# Side-chain preferences of an antibody Fv designed against methylmalonyl-CoA epimerase

The target is a methylmalonyl-CoA epimerase from Gemmatimonadota, or possibly one domain of it. The site spans two helical segments and neighbouring loops and strands.

Target sequence: MNGLPLDHVGVAVPSIQESAAIFEPVTGATCSHIEELPEQDVNVAFLGSVELIEPRSDSSPIARFLASHGPGLHHIAYRVADLRETLQHLNTREFQLIDQNPRPGAQGHLVAFIHPKSTGGTLIELVQHVR

Starting Fv: VH: QVQLVQSGAEVKKPGASVKVSCKAFGYTFTMYFMHWVRQAPGQGLEWVGWILINFGITNYAQKFQGRVTMTRDTSISTAYMELSRLRSDDTAVYYCARKESPRGGLAIWGQGTMVTVSS VL: DIQMTQSPSSVSASVGDRVTIACRASESVYNYLNWYQQRPGKAPQLLIYAASNLQSGVPSRFSGSGSGTDFTLTINSLQPEDFATYYCQQDLNGRYTFGGGTKLEIK

Co-folded model of the target and the binder:
Amino acid sequence: MNGLPLDHVGVAVPSIQESAAIFEPVTGATCSHIEELPEQDVNVAFLGSVELIEPRSDSSPIARFLASHGPGLHHIAYRVADLRETLQHLNTREFQLIDQNPRPGAQGHLVAFIHPKSTGGTLIELVQHVR
Amino acid sequence: QVQLVQSGAEVKKPGASVKVSCKAFGYTFTMYFMHWVRQAPGQGLEWVGWILINFGITNYAQKFQGRVTMTRDTSISTAYMELSRLRSDDTAVYYCARKESPRGGLAIWGQGTMVTVSS
Amino acid sequence: DIQMTQSPSSVSASVGDRVTIACRASESVYNYLNWYQQRPGKAPQLLIYAASNLQSGVPSRFSGSGSGTDFTLTINSLQPEDFATYYCQQDLNGRYTFGGGTKLEIK
């Protein structure tokens, strides 16, 4: 956990296409191609280290987030070298995990979420880059 | 059912302002962008801009920058488009419209509001 | 802004004909291209989104193709209700631009 590089910040939005116009001038980055993640019921795109996340359907977790909080900061993501080992370590420290095992995420990487109850209310994602 | 209902026709003189309303039904108003599109008689469709309802953040087509203001009142699920310093070529039907899904186009349209600018 | 050019500006056709309408973007819009139908006195109706996807409730005689800068709307076996004006529209960066329209008239 100490010294992990920041991978990205996830931001929930109603639509990536419109929201990119908001984020491009403030990030200085161009919005990437939109990637569909049907298993997670979201689409994503990146502007540098900002990940814009839109719902694919009204049942998406992002749709629920938007309904209760509006658009805004969804999660912070840290890069790890070995996600499975990191999750085992967090379990021995009694962190509450949303994902007990790595699962596929954006850009073909492996991801897992730590429950915000263990982090004082912040949703934290751990990301292992897979070539 | 999802529906957008717009205010009635307006007749204005050059130099005046007009404010068109668009009331939303059947969905969570604050979760979406609202677009405005106009069409002069016998002419094509022209995008005016959008508003992110929750925060009131707007993006206007360059042609309208400085003359258009988009707002909303979330307590009554209503979006507004105000166009100032009207001139005769602002005579058009003004539509509000919304995407049904984020990757889709504008699937849900209001009935349109005719604005006539004449001396 | 990305400019959208439609051709032809009008076309006359008979019921049962196959009609194609072209749309060209001034720069690549990838597949971020929508098609709309507008009947006289009515609001536009979405037909095709993301270049080739049929909107729910749209008859299968409508199809879209293309990517990048060149796009085509095709109507197979034209029906009487298809006499309308058709617009293409790009939505790549949330700053929309419409083509000038193509009026489809009965011959």
């Amino acid at each position: 956990m100490n010294g992990l590089p920041l991978d990205h910040v996830g931001v929930a939005v109603p639509s990536i296409q419109e929201s990119a116009a908001i984020f491009e001038p403030v990030t200085g980055a161009t919005c990437s191609h939109i990637e569909e993640l049907p298993e997670q019921d979201v689409n994503v795109a990146f502007l540098g280290s900002v990940e814009l996340i839109e719902p694919r359907s009204d049942s998406s977790p992002i749709a629920r987030f938007l309904a209760s909080h509006g658009p805004g900061l969804h999660h912070i993501a840290y890069r790890v070298a070995d996600l499975r080992e990191t999750l085992q370590h967090l379990n021995t420290r009694e962190f509450q995990l949303i994902d007990q095992n790595p699962r596929p995420g954006a850009q073909g990487h492996l991801v897992a979420f730590i429950h915000p109850k263990s982090t004082g209310g912040t949703l934290i994602e751990l990301v292992q880059h897979v070539r | 059912q999802v529906q957008l209902v717009q205010s009635g026709a307006e007749v204005k003189k050059p130099g005046a302002s007009v404010k068109v309303s668009c009331k939303a039904f059947g969905y969570t108003f604050t979760m979406y962008f609202m677009h405005w599109v106009r069409q002069a008689p016998g002419q094509g469709l022209e995008w005016v801009g959008w508003i992110l309802i929750n925060f009131g953040i707007t993006n206007y087509a360059q042609k309208f920058q400085g003359r258009v203001t988009m707002t909303r009142d979330t307590s009554i699920s209503t979006a507004y488009m105000e166009l100032s310093r009207l001139r005769s070529d602002d005579t058009a039907v003004y539509y509000c419209a919304r995407k049904e899904s984020p990757r889709g186009g504008l699937a849900i349209w209001g009935q349109g509001t005719m604005v006539t600018v004449s001396s | 802004d990305i400019q959208m050019t439609q051709s032809p500006s009008s076309v006359s056709a008979s019921v049962g004909d196959r009609v194609t309408i072209a749309c060209r973007a001034s720069e690549s819009v990838y597949n971020y291209l929508n098609w709309y139908q507008q009947r006289p006195g009515k609001a536009p109706q979405l037909l095709i989104y993301a270049a080739s996807n049929l909107q729910s409730g749209v008859p299968s005689r409508f199809s879209g193709s293309g990517s990048g800068t060149d796009f085509t709307l095709t109507i197979n076996s034209l029906q009487p209700e298809d006499f309308a004006t058709y617009y293409c529209q790009q939505d790549l960066n949330g700053r929309y631009t419409f083509g000038g329209g193509t009026k489809l008239e009965i011959k």

All structures and effects on binding are computed, so they are plausible estimates and not measurements. Binder residues are marked HC (heavy chain) or LC (light chain) and numbered sequentially along each chain. Each mutant is built on and compared with the baseline, the best design so far, and its edits are carried forward only where stated.

## 1. HC K99V

Valine replaces HC Lys99, a CDR-H3 residue that hydrogen-bonds to target Gln17 and forms a salt bridge with target Glu18. The variant is predicted to bind far worse. No reliable binding pose emerges, possibly because a short, branched hydrocarbon cannot reach or complement this polar patch.

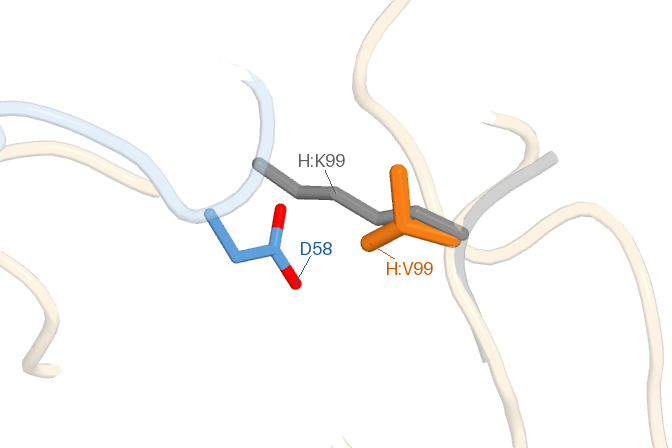
HC K99V near target Asp58, with the old binder overlaid on the new pose, the old side chain gray, the new one orange and the target blue. Dashes in these pictures mark polar contacts in a single prediction; only those that persist from model to model count as bonds in the text.

## 2. HC F33Y and HC R103P

HC Phe33 in CDR-H1, which rests against target Pro14, Ser15, Glu18 and Ile22, becomes tyrosine. HC Arg103 in CDR-H3, salt-bridged to target Glu36, becomes proline. The computed effect is strongly unfavorable, and the Fv cannot be placed with confidence. The added hydroxyl may crowd the interface, while proline removes a charge and constrains the loop; their contributions cannot be separated.

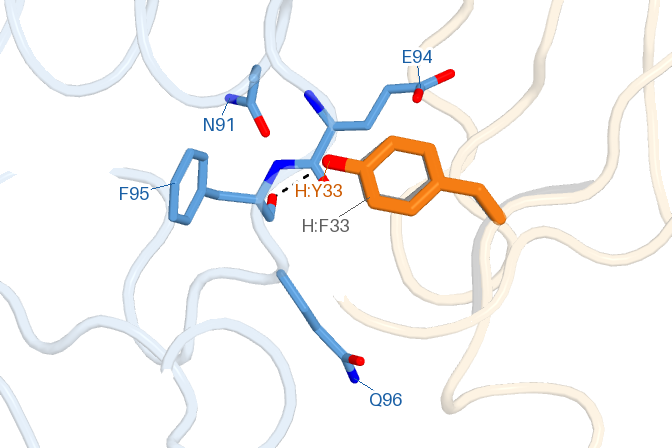
HC F33Y with target Asn91, Glu94, Phe95 and Gln96, the old binder overlaid on the new pose.

## 3. HC F33L

Here HC Phe33 alone changes, giving up the ring that covers target Pro14, Ser15, Glu18 and Ile22. Leucine greatly weakens predicted binding. The pose is uncertain, but the result suggests that hydrophobicity is insufficient without the broad, flat shape of phenylalanine.

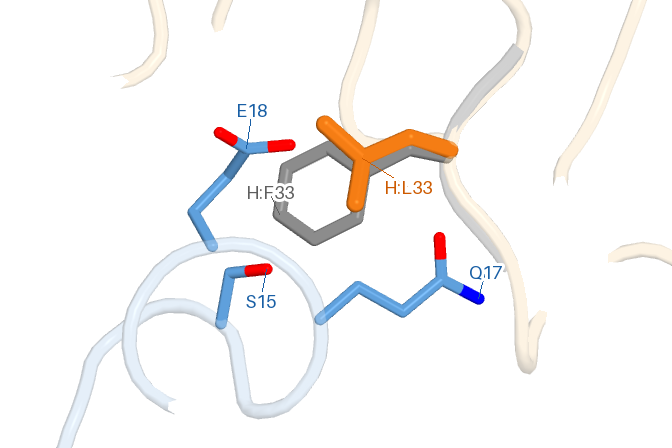
HC F33L with target Ser15, Gln17 and Glu18, the old binder overlaid on the new pose.

## 4. HC N54Y

Tyrosine replaces HC Asn54, which touches target Pro71 from CDR-H2. In the prediction, this mutant far outperforms the baseline, and the edit is kept. HC Tyr54 lies against target Gly70 and Pro71 and hydrogen-bonds to the backbone of target His69. A glycine-proline loop offers accessible backbone and a nonpolar ring, which probably suits an aromatic side chain with a polar tip.

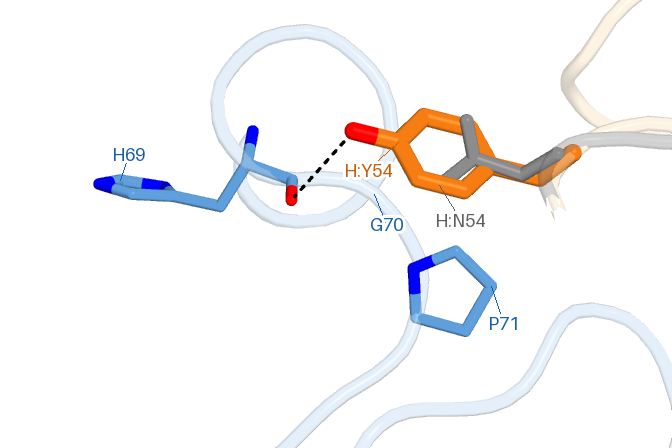
HC N54Y beside target His69, Gly70 and Pro71.

## 5. HC N59F and HC K99A

HC Asn59 in CDR-H2, which grazes target Ala21, becomes phenylalanine, while HC Lys99, the partner of target Gln17 and Glu18, becomes alanine. The mutant is expected to associate less readily than the baseline. HC Phe59 now rests on target Ala21, but HC Ala99 scarcely reaches target Glu18, and neighbouring CDR-H3 contacts shift. Given mutant 1, losing lysine is the likelier cause, although neither edit is isolated.

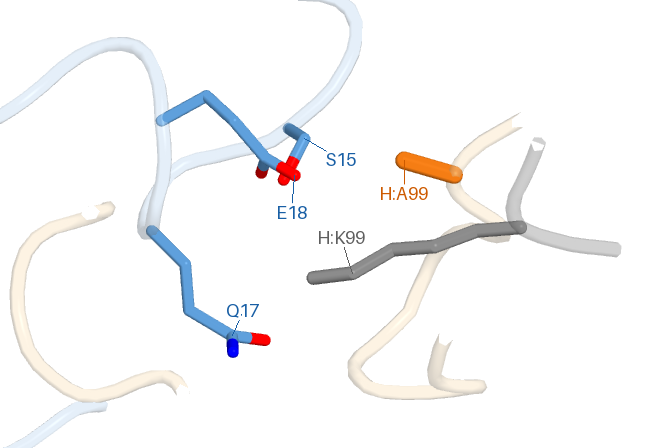
HC K99A beside target Ser15, Gln17 and Glu18.

## 6. HC Y54R

Arginine replaces HC Tyr54, which engages target His69, Gly70 and Pro71. This variant binds far worse in the prediction. Without a dependable pose its contacts are unknown, but a flexible, charged chain may settle on this loop less well than a rigid ring.

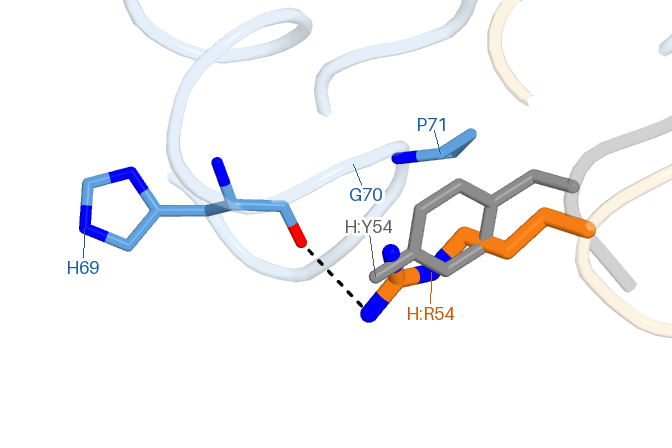
HC Y54R with target His69, Gly70 and Pro71.

## 7. HC H35K

HC His35 in CDR-H1, which touches and hydrogen-bonds to target Glu18, becomes lysine. The modelled effect on binding is unfavorable. HC Lys35 forms a salt bridge with that glutamate, but HC Lys99 loses its packing there and HC Phe33 leaves target Ser19. A second lysine around one carboxylate may cost more in repulsion and desolvation than it returns.

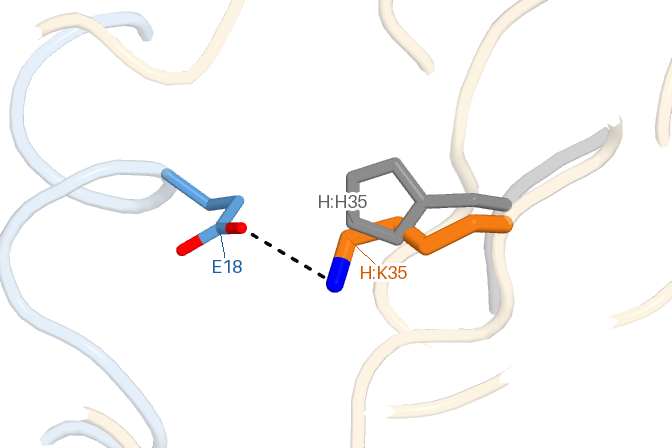
HC H35K beside target Glu18.

## 8. HC L52I

HC Leu52 in CDR-H2, which sits against target Pro14, becomes its isomer isoleucine. The edit sharply weakens computed binding and leaves no trustworthy pose. Branching closer to the backbone may disturb the loop, although no contacts are available to support this explanation.

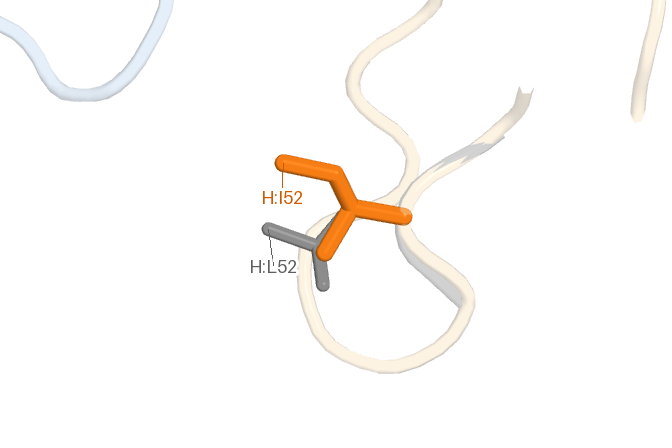
HC L52I, with the old binder overlaid on the new pose and no target residue close enough to draw.

## 9. HC P102Q

Glutamine replaces HC Pro102, which contacts target Ser15 and Glu54 from CDR-H3. The mutant is predicted to underperform the baseline. HC Gln102 meets target Pro14, Glu54 and Pro55, and HC Lys99 gains a hydrogen bond to target Ser15, while HC Arg103 loses target Ile34. These exchanges do not clearly explain the decline; a longer polar side chain may fit the turn poorly.

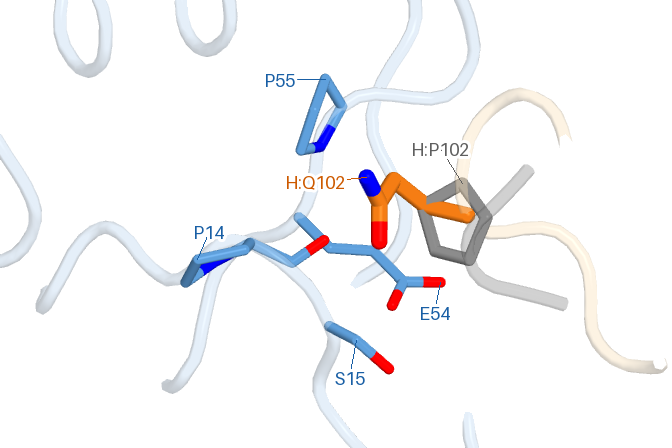
HC P102Q among target Pro14, Ser15, Glu54 and Pro55.

## 10. HC Y54R and LC N93R

Arginine replaces both HC Tyr54, on the target loop from His69 to Pro71, and LC Asn93 in CDR-L3, which brushes target Gln17, Ala21 and Glu24. As modelled, the mutant associates less readily than the baseline. HC Arg54 reproduces the tyrosine's contacts, including the hydrogen bond, and LC Arg93 stays peripheral. Together with mutant 6, this suggests that reaching the same partners does not substitute for the ring. The contacts do not explain why the loss is milder here.

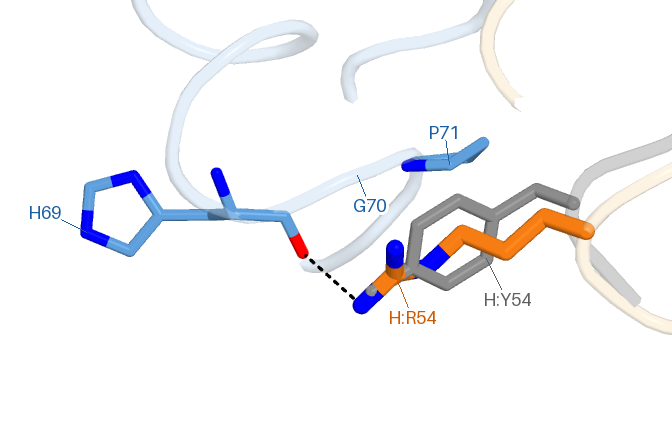
HC Y54R in the double mutant, beside target His69, Gly70 and Pro71.

## 11. LC D91N

LC Asp91 in CDR-L3, which hydrogen-bonds to target Gln17 through both backbone and side chain, becomes asparagine. The variant is predicted to bind better and becomes the baseline. Both bonds persist, HC Lys99 gains one to target Ser15, and HC Phe33 loses contact with target Ser19. Removing a negative charge near target Glu18 plausibly eases repulsion.

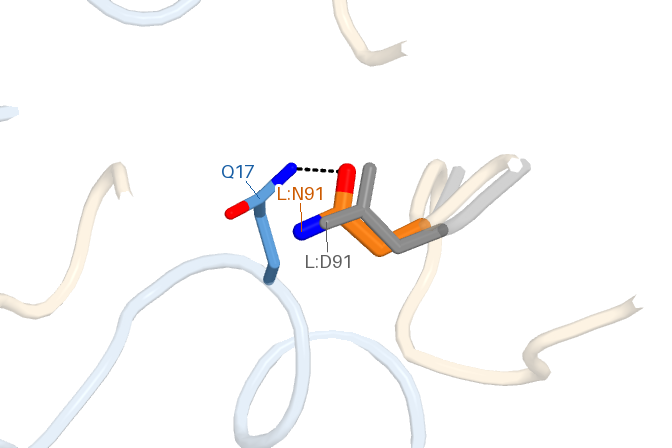
LC D91N beside target Gln17.

## 12. HC M31I and HC Y54H

HC Met31 in CDR-H1, which spans target Ala63, Leu66 and Ala67, becomes isoleucine. HC Tyr54, on target His69, Gly70 and Pro71, becomes histidine. The predicted effect is unfavorable. HC Ile31 reaches only target Leu66, and HC His54 keeps the packing but loses the hydrogen bond. Both replacements appear too short, and either could be responsible.

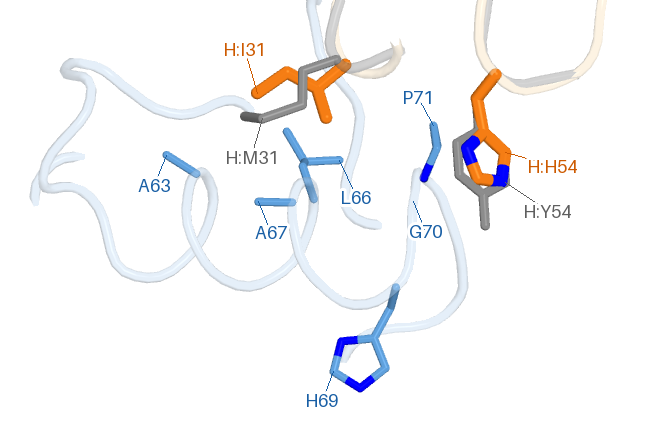
HC M31I and HC Y54H with target Ala63, Leu66, Ala67, His69, Gly70 and Pro71.

## 13. HC S101L and HC P102G

In CDR-H3, HC Ser101, which has no stable target contact, becomes leucine, and HC Pro102, now against target Ser15, Glu54 and Pro55, becomes glycine. The pair strengthens predicted binding, and both edits are kept.

HC Leu101 packs against target Pro14 and Pro55, while the HC Gly102 backbone hydrogen-bonds to target Ser15 and the backbone of target Pro14. Glycine may let the loop approach closely as leucine covers nonpolar surface, though neither is tested alone. The gain comes despite HC Lys99 losing its salt bridge to target Glu18, and both it and LC Asn91 losing side-chain hydrogen bonds to target Gln17.

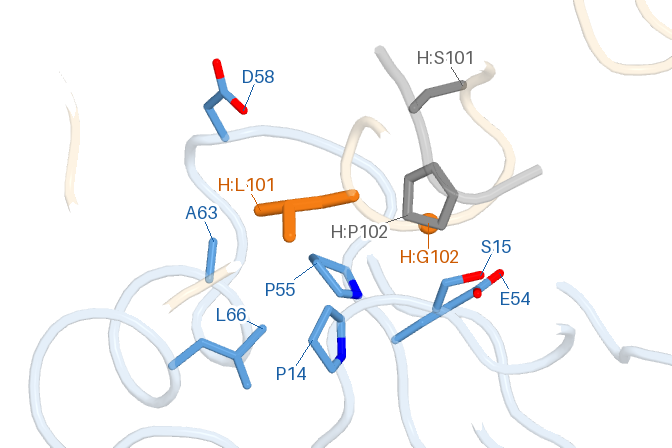
HC S101L and HC P102G with nearby target residues, including Pro14, Ser15, Glu54 and Pro55.

## 14. LC Y30L and LC Y32N

In CDR-L1, LC Tyr30, against target His33, becomes leucine, and LC Tyr32, against target Gln17 and Ile34, becomes asparagine. The mutant is computed to perform much like the baseline, which is retained. LC Leu30 makes no lasting contact, but LC Asn32 and LC Asn91 gain hydrogen bonds to target Gln17. Polar gains may offset the lost aromatic packing.

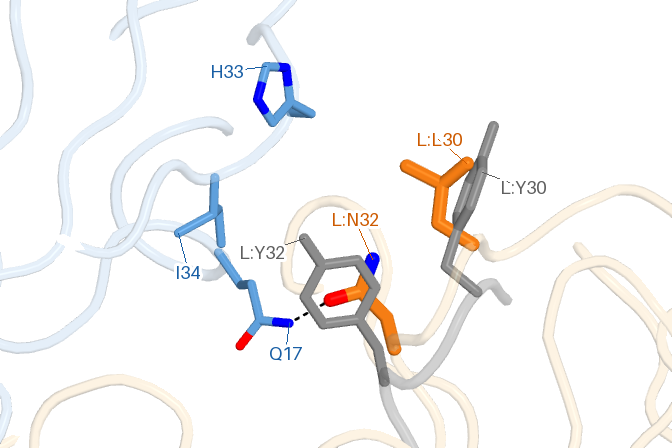
LC Y30L and LC Y32N with target Gln17, His33 and Ile34.

## 15. HC F55Y and LC L92R

HC Phe55 in CDR-H2, which rests on target Pro71, becomes tyrosine. LC Leu92 in CDR-L3, whose backbone hydrogen-bonds to target Gln17, becomes arginine. The mutant is expected to associate about as readily as the baseline, and neither edit is kept. HC Tyr55 adds a hydrogen bond to the backbone of target Pro71, whereas LC Arg92 only skims target Gln17. Other residues gain contacts with target Gln17 and Ile34. The new polar bonds may merely replace bonds to water.

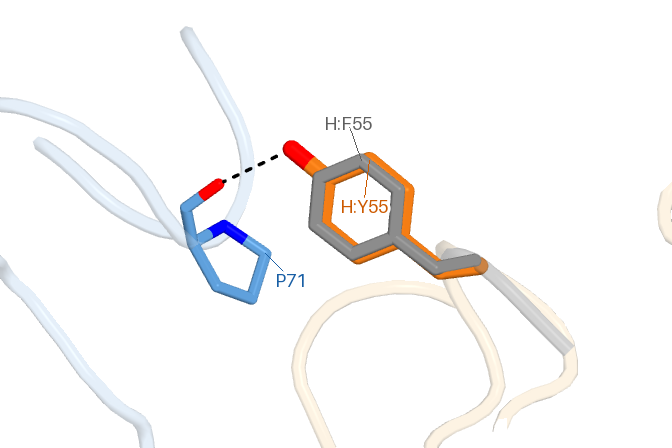
HC F55Y beside target Pro71.

## The preferred design and its interface

Mutant 13 is the best overall, with predicted binding far better than that of the starting Fv. It carries HC N54Y, HC S101L, HC P102G and LC D91N.

Final Fv: VH: QVQLVQSGAEVKKPGASVKVSCKAFGYTFTMYFMHWVRQAPGQGLEWVGWILIYFGITNYAQKFQGRVTMTRDTSISTAYMELSRLRSDDTAVYYCARKELGRGGLAIWGQGTMVTVSS VL: DIQMTQSPSSVSASVGDRVTIACRASESVYNYLNWYQQRPGKAPQLLIYAASNLQSGVPSRFSGSGSGTDFTLTINSLQPEDFATYYCQQNLNGRYTFGGGTKLEIK

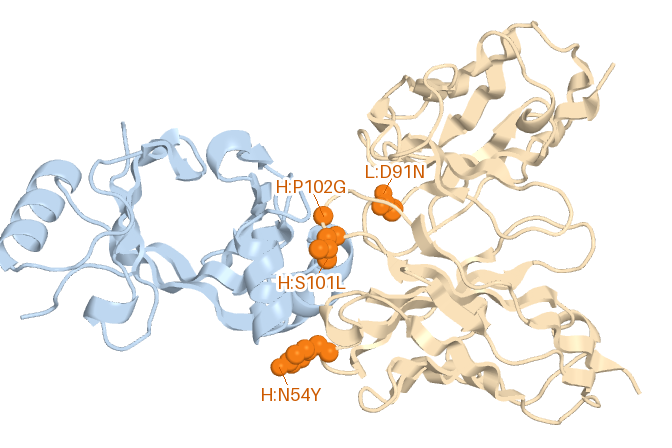
The final complex, with the target pale blue, the binder pale orange and side chains that differ from the start as orange spheres.

The predictions favor a polar centre flanked by closely fitted nonpolar side chains. At the centre, HC His35 and LC Tyr96 hydrogen-bond to target Glu18, and neutral LC Asn91 is preferred to aspartate beside target Gln17. HC Lys99 fares better than small nonpolar replacements, although its salt bridge appears dispensable.

Around this centre, the favored design places HC Phe33 and HC Leu52 on target Pro14, and the long HC Met31 across the helix bearing target Leu66. HC Trp50 and HC Ile57 cover target Ile22, though neither is varied. Tyrosine at HC 54 supplies both a ring and a hydrogen bond for the loop around target Gly70, while HC Leu101 with HC Gly102 combines proline packing with backbone bonding.

The predictions disfavor leucine at HC 33, lysine at HC 35, isoleucine at HC 52, arginine at HC 54 and glutamine at HC 102. They allow more freedom at HC 55 and at LC 30, 32 and 92, at least in the pairs examined.